User: I'm looking at a patch of the hydrogenase maturation factor HypA from Acidobacteriota. It is formed mostly by two helices, with the chain's first residue and a short loop at its edges. The binder is a three-helix miniprotein that lays its second and third helices over the patch. Here are the sequences.
Target (HypA): MHELSIACSIVEMVEENLPSENARATKVFVQIGKLSGVVKDALNFSFEIATQDTRVFGAKLEIEELSVIIHCDKCNSNTELGNPPIFRCKDCGESTANILQGKEMEIVSIEFEDGKAANS
Starting binder: QLILSEEEYKKIKKEMEKFLSKNVPPKTAEKFIKFFDKQYNEIEKNGPSPKTVKTIERMLKFYEEEKKKAV

Structure prediction before any mutation:
Amino acid sequence: MHELSIACSIVEMVEENLPSENARATKVFVQIGKLSGVVKDALNFSFEIATQDTRVFGAKLEIEELSVIIHCDKCNSNTELGNPPIFRCKDCGESTANILQGKEMEIVSIEFEDGKAANS
Amino acid sequence: QLILSEEEYKKIKKEMEKFLSKNVPPKTAEKFIKFFDKQYNEIEKNGPSPKTVKTIERMLKFYEEEKKKAV
Repeated sequence: MHELSIACSIVEMVEENLPSENARATKVFVQIGKLSGVVKDALNFSFEIATQDTRVFGAKLEIEELSVIIHCDKCNSNTELGNPPIFRCKDCGESTANILQGKEMEIVSIEFEDGKAANS
Repeated sequence: QLILSEEEYKKIKKEMEKFLSKNVPPKTAEKFIKFFDKQYNEIEKNGPSPKTVKTIERMLKFYEEEKKKAV
């Protein structure tokens, strides 16, 4: 349920940031690091579940996957890792676990539309 | 193509509720079970469709993966 719990948290945060009770989300843009353990397709499926009966239902989930970036203290340099990630400095080849990017789970932006006022 | 009988649905739902109540936050469990109910009710009302059947299959796979993690 990792992706479903994340999707539920995203939906809660989106609803908290909508400008009114009549506003509905149309697009949610998120950044997910490749080391987050989140599978993009599972998050998309989980988002469909999480949005049921909310003001986020039908919104487009846009997922930006962020590469892994490590820092080598010895070389004072950063290395962007490929897939699969090999945790070695590009300059000296030594292993490092100093991760600067790749663990993100953040909402970047929300697009929404205000609903028409209800008659009554 | 997976099509659940009413008896199979009720058994699976009960097992899901029991497992999820012990292993995930209540809100997460509620969303999952409610969506599972929605898919079954759609089949009962309108008959099976490729989309609804695929969705149920994905939900069952998702649930089975979570059981493996819980040991």
What holds them together at the outset?

Advisor: First, a caution: every structure and every verdict here comes from computation, and nothing has been measured at the bench. In the starting model, the binder's F32 and F35, on helix 2, lie against target residues M1, L4, E48, I49 and Q52. Around them, binder K27 pairs with target E12, K34 with D53, and K31 and K38 hydrogen-bond near Q52. On helix 3, binder R58, M59 and F62 cover target F45 and M1. The starting design is the first parent, and an edit is carried forward only if it is predicted to do better.

User: Start with F35→Y, in the middle of helix 2. If it were built, would it be predicted to beat the parent at binding HypA?

Advisor: Probably not; the two are predicted to be about even, so the parent stays. F35 packs against target E48, I49 and Q52. Y35 keeps all of that and adds a hydrogen bond to E48. The extra bond brings no visible gain, perhaps because the ring was already doing most of the work.

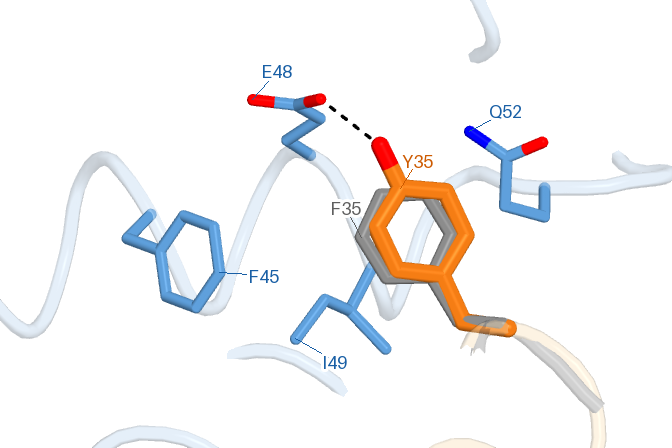
F35→Y in close-up, with the old side chain in gray, the new one in orange and target residues F45, E48, I49 and Q52 in blue. Only one of the repeated predictions is pictured each time, with dashes for its possible hydrogen bonds; the text counts only contacts that most of the models share.

User: What about F35→L at the same position? Is it predicted to leave the target bound more firmly than the parent does?

Advisor: No, much less firmly, according to the prediction, and the parent is kept. The phenylalanine lies on E48, I49 and Q52 of the target; with leucine, the model finds no placement it trusts, so there are no new contacts to read. Leucine is greasy too, so the likely loss is the flat aromatic ring, which tyrosine retains.

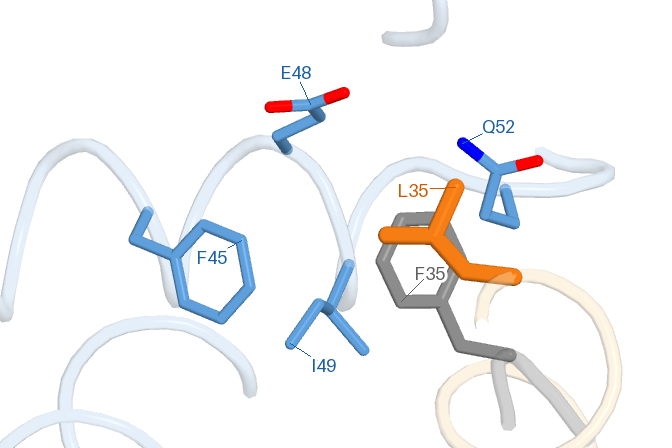
F35→L beside target residues F45, E48, I49 and Q52.

User: Now helix 3: F62→H, near the target's first residue. Is its predicted binding weaker than the parent's?

Advisor: No, comparable binding is predicted, and the parent doesn't change. F62 packs on target M1, while H62 only grazes M1 and F45. Elsewhere, binder R58 gains a salt bridge with target D41, and binder F32 loses its contact with I49. Those gains and losses may roughly cancel.

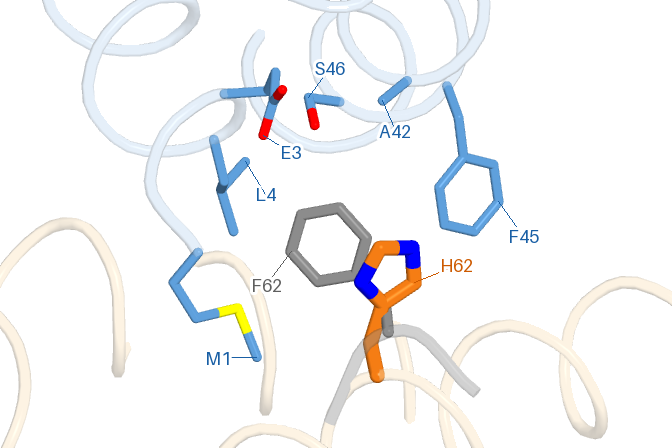
F62→H on helix 3, shown with target residues M1, E3, L4, A42, F45 and S46.

User: Next is K31→Y on helix 2. Does predicted binding go down after this edit?

Advisor: Yes, it is predicted to go down, so K31 stays in the parent. K31 packs on target C8 and A50 and also hydrogen-bonds to the backbone of A50 and Q52. Y31 keeps the packing but loses both hydrogen bonds, which probably accounts for the drop.

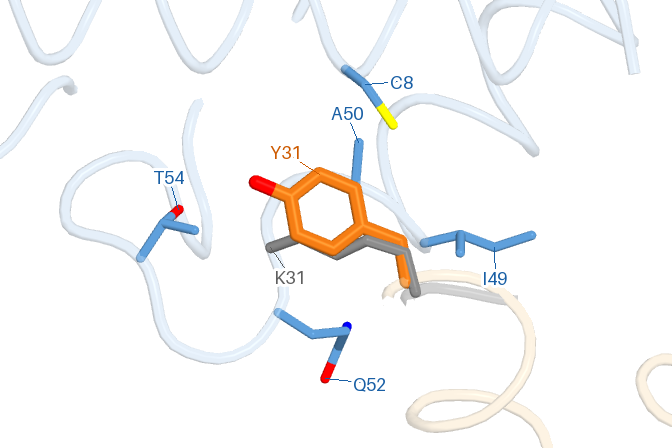
K31→Y among target residues C8, I49, A50, Q52 and T54.

User: Then T55→W, at the start of the helix 3 contact area. Is it predicted to be better, worse or the same as the parent?

Advisor: Worse, by prediction, and it is not carried forward. T55 only brushes target F45, whereas W55 packs on F45, E48 and I49. On contacts alone that looks like an improvement, so they don't explain the result. One possibility is that so large a side chain costs more to fit in than its contacts repay.

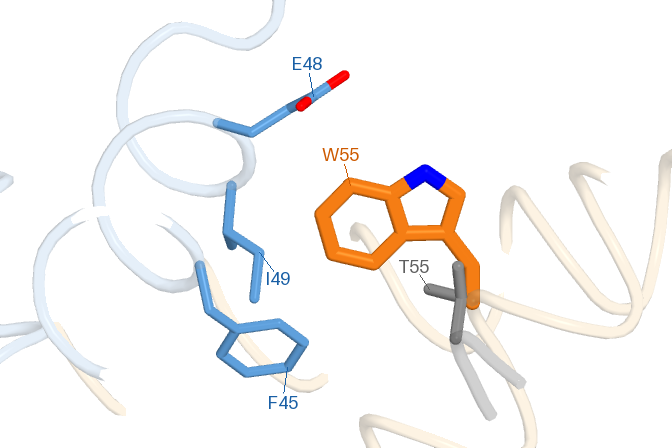
T55→W facing target residues F45, E48 and I49.

User: Here's a claim to test: T28→V, on helix 2, is predicted to bind the target about as well as the parent. True or false?

Advisor: False; the variant is predicted to bind better, and it becomes the new parent. T28 packs on target L4, and V28 packs on L4 and S5. Valine swaps a polar hydroxyl for a nonpolar methyl, which likely suits a spot beside a leucine.

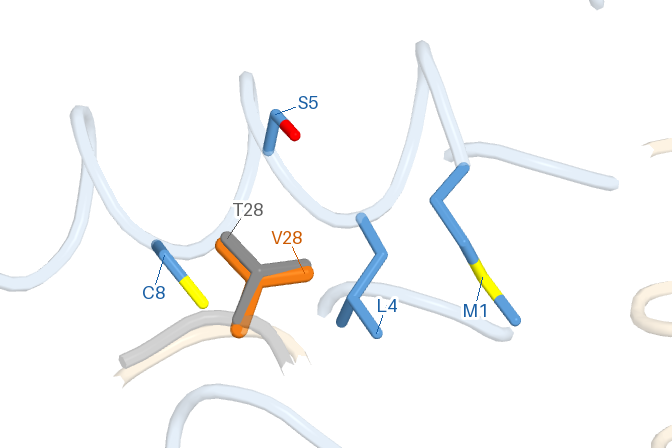
T28→V with target residues M1, L4, S5 and C8.

User: With V28 in the parent, take V28→K. Would that variant be expected to beat it?

Advisor: Probably not; it is predicted to fall far short, and V28 stays. The valine sits on target L4 and S5, but with lysine the model can't settle on a reliable pose. A charged side chain is probably a poor match for the nonpolar surface around L4.

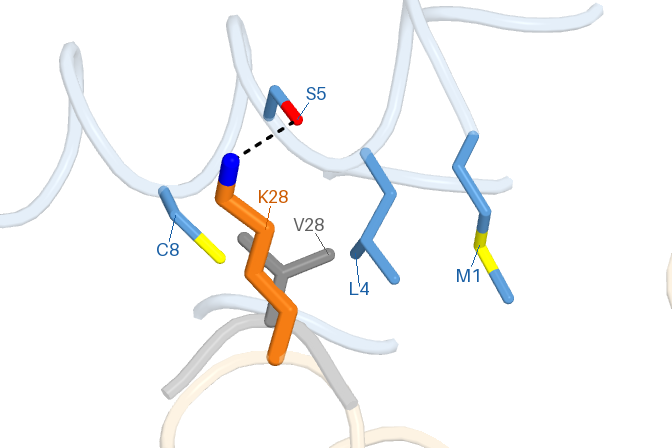
V28→K with target residues M1, L4, S5 and C8.

User: L20→M is on helix 1, which has little to do with the target. Is it predicted to hold the target more firmly?

Advisor: No, just as firmly, the prediction says, so the parent keeps L20. In this parent, L20 makes only light contact with target M1, and M20 packs on it more fully. Both side chains are nonpolar and of similar size, which may be why so little changes.

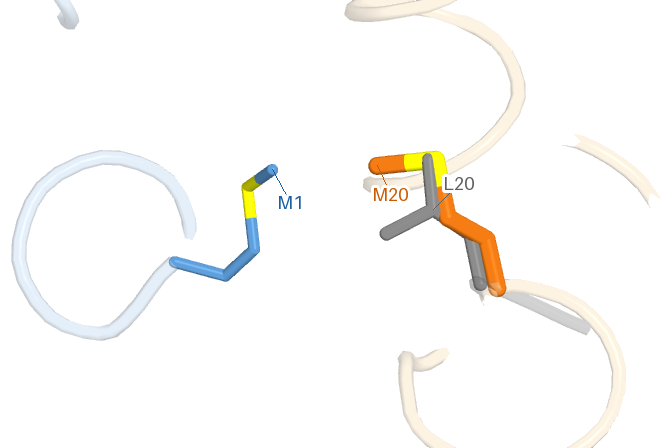
L20→M next to target residue M1.

User: Let me return to F35→Y, now that the parent carries V28. Is the predicted binding weaker this time?

Advisor: No, comparable binding is predicted, as before, and F35 remains. The contacts repeat too: both rings pack on target E48, I49 and Q52, and only tyrosine adds the hydrogen bond to E48. The V28 background doesn't alter the picture; the shared ring still seems to matter more than the added hydroxyl.

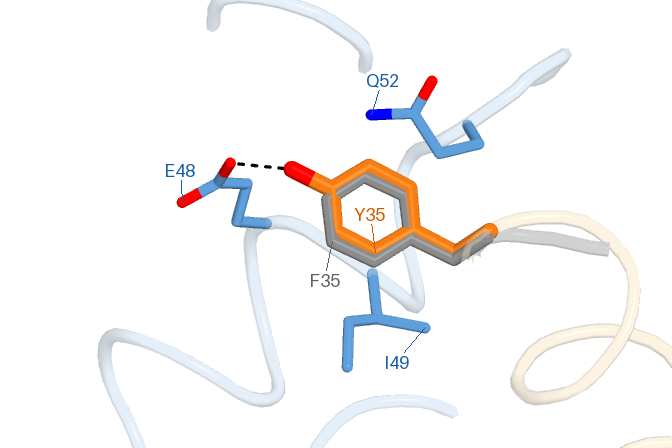
F35→Y in the V28 background, with target residues E48, I49 and Q52.

User: What happens with K38→S, at the far end of the helix 2 contacts? Does predicted binding drop?

Advisor: Yes, it is predicted to drop, and the parent stands. K38 hydrogen-bonds to target Q52, while S38 has no lasting contact with the target. Serine is probably too short to reach.

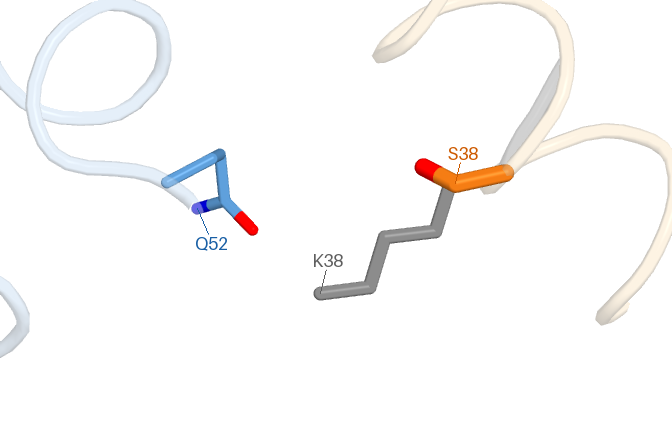
K38→S and target residue Q52.

User: And T55→M, a nonpolar edit at a position we've already visited: is it predicted to be better, worse or the same?

Advisor: Worse, in the prediction, so T55 stays. Threonine and methionine both pack on target F45 here. Around them, binder F35 loses its contact with E48, and binder E66 comes close to target E3, which carries the same negative charge. Those side effects may explain the drop, and as with tryptophan, a larger residue at 55 doesn't help.

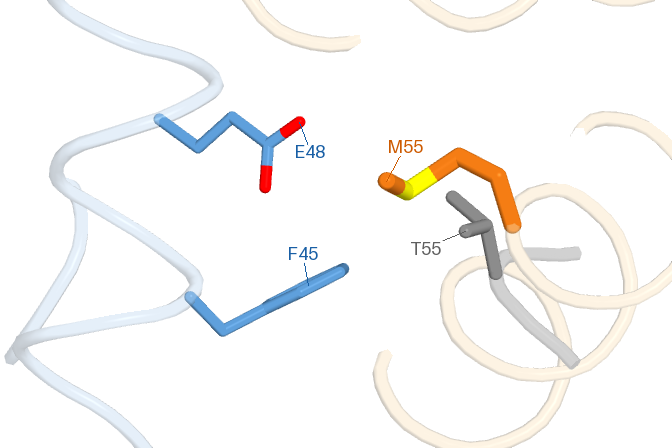
T55→M with target residues F45 and E48.

User: Claim: K38→Q, which keeps a polar side chain, is predicted to match the parent. True or false?

Advisor: False; it is predicted to bind worse, and K38 is retained. The lysine's hydrogen bond to target Q52 is gone, and Q38 just skims Q52 and D53. Being polar is evidently not enough; lysine's extra length and positive charge probably help beside these residues.

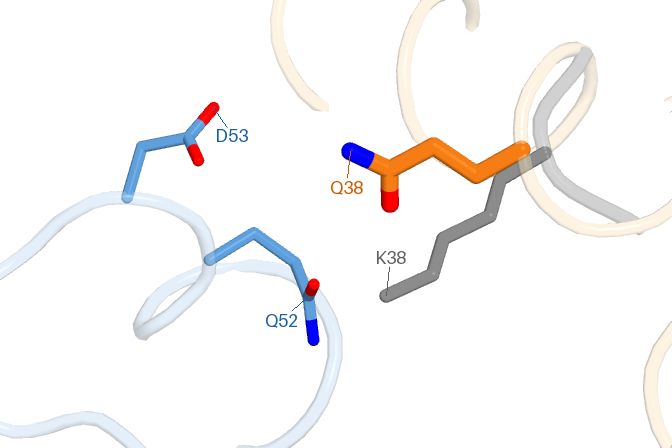
K38→Q near target residues Q52 and D53.

User: Try R58→F on helix 3, facing target F45. If built, would it be expected to outdo the parent?

Advisor: Probably not; a large loss is predicted, and R58 stays. The arginine packs on target F45 and hydrogen-bonds to the backbone of D41. F58 packs on F45 and A42 but can't replace that hydrogen bond. Losing it, along with the positive charge near D41, is the likely cost.

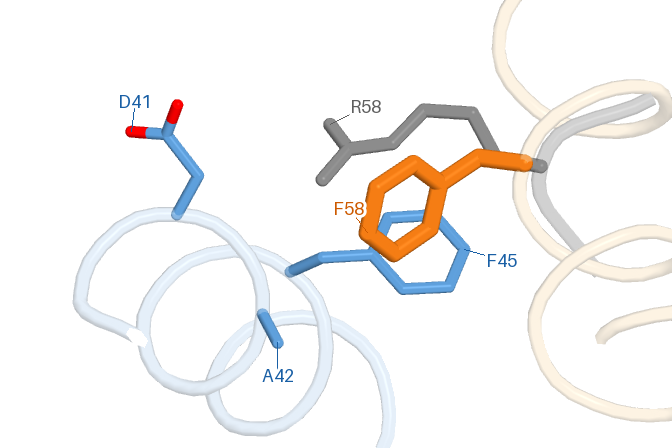
R58→F with target residues D41, A42 and F45.

User: Back on helix 2, is F32→Q predicted to grip the target more firmly than the parent?

Advisor: No, far less firmly, as modelled, so F32 is kept. F32 packs on target M1 and L4. For the glutamine variant the model offers no dependable pose, so its contacts can't be compared. A polar side chain is probably a bad fit between two nonpolar ones.

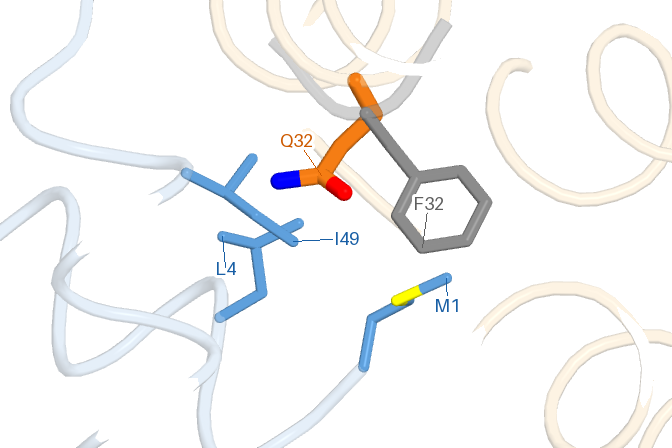
F32→Q laid onto the parent's pose, with target residues M1, L4 and I49.

User: V24→L is in the loop before helix 2. Is its predicted binding weaker than the parent's?

Advisor: Yes, the prediction is for worse binding, and V24 remains. V24 packs on target M1, but L24, though larger, touches it only lightly. Nearby, binder V28 loses S5 and binder F32 loses M1. The bigger side chain may be disturbing its neighbors.

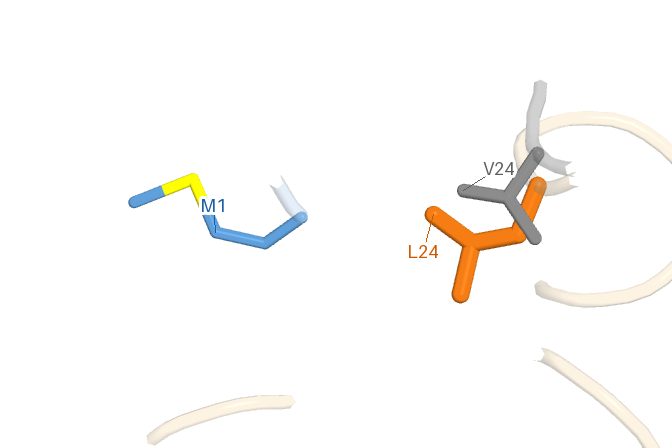
V24→L beside target residue M1.

User: Now F62→M on helix 3. Does predicted binding go down?

Advisor: No, it is predicted to go up instead, and M62 joins V28 in the parent. F62 packs on target M1, A42 and F45, while M62 keeps only F45. In exchange, binder V28 now packs on M1. The contacts explain this only partly; a slimmer, flexible side chain may let the neighborhood settle better.

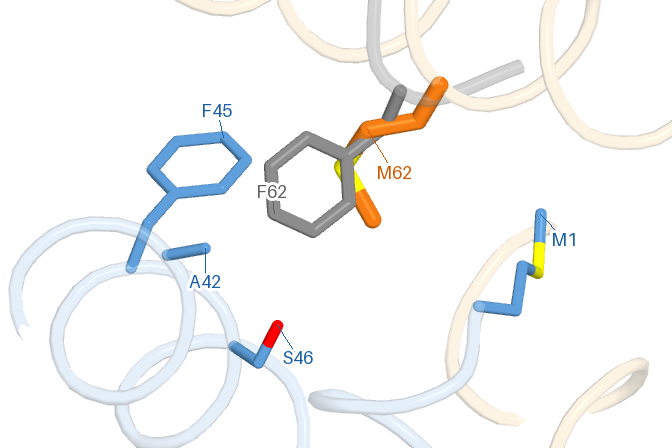
F62→M with target residues M1, A42, F45 and S46.

User: And K27→Q, at the start of helix 2: is it predicted to be better, worse or the same?

Advisor: About the same, by prediction, so the parent keeps K27. K27 forms a salt bridge with target E12, and Q27 barely meets C8 and E12. Losing a charge pair with no clear penalty suggests this one contributes little, perhaps because it is exposed to water.

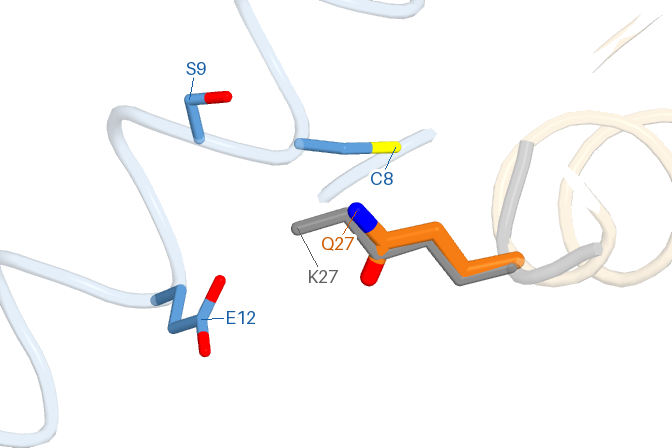
K27→Q with target residues C8, S9 and E12.

User: So which design comes out on top?

Advisor: The parent carrying T28→V and F62→M. It is predicted to be far better than the starting design, and its modelled interface is a confident one.
Final binder: QLILSEEEYKKIKKEMEKFLSKNVPPKVAEKFIKFFDKQYNEIEKNGPSPKTVKTIERMLKMYEEEKKKAV

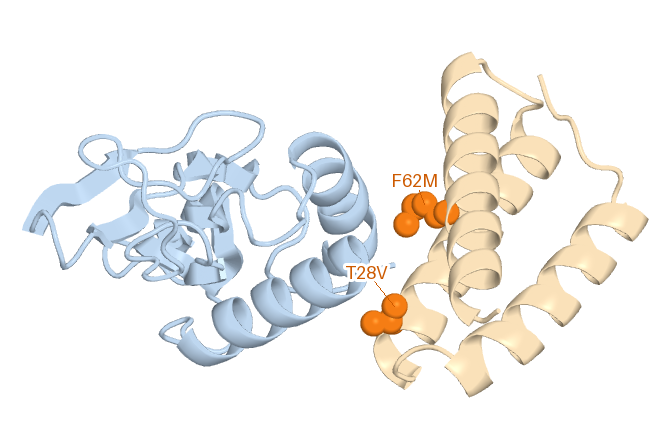
The whole final complex, with the target in pale blue, the binder in pale orange and the side chains that differ from the start as orange spheres.

User: What does this target want from a binder, then?

Advisor: The predictions favor a nonpolar center with well-placed polar contacts around it. On helix 2, position 35 needs an aromatic ring against target E48, I49 and Q52: phenylalanine and tyrosine are predicted to do equally well, and leucine far worse. Position 32 favors phenylalanine over glutamine against M1 and L4. Position 28 favors a small nonpolar valine over threonine, and lysine there should be avoided.

Around that center, keep K31 for its hydrogen bonds to the backbone of A50 and Q52, K38 for its bond to Q52, and R58 for its hold on D41 and F45. The replacements tried at each one are all predicted to be worse, even where packing survives. Position 27 is more forgiving, since glutamine is predicted to match lysine there.

Bulk needs care. Position 55 prefers threonine to tryptophan or methionine, and position 24 prefers valine to leucine, so more contact surface is no guarantee of a better prediction. At position 62, methionine is predicted to beat phenylalanine, with histidine about level with phenylalanine in the earlier background, though the reason is less certain. Position 20 accepts leucine or methionine. Binder K34, M59 and E66 also touch the target in the final model, but no edit tests them, so their importance remains open.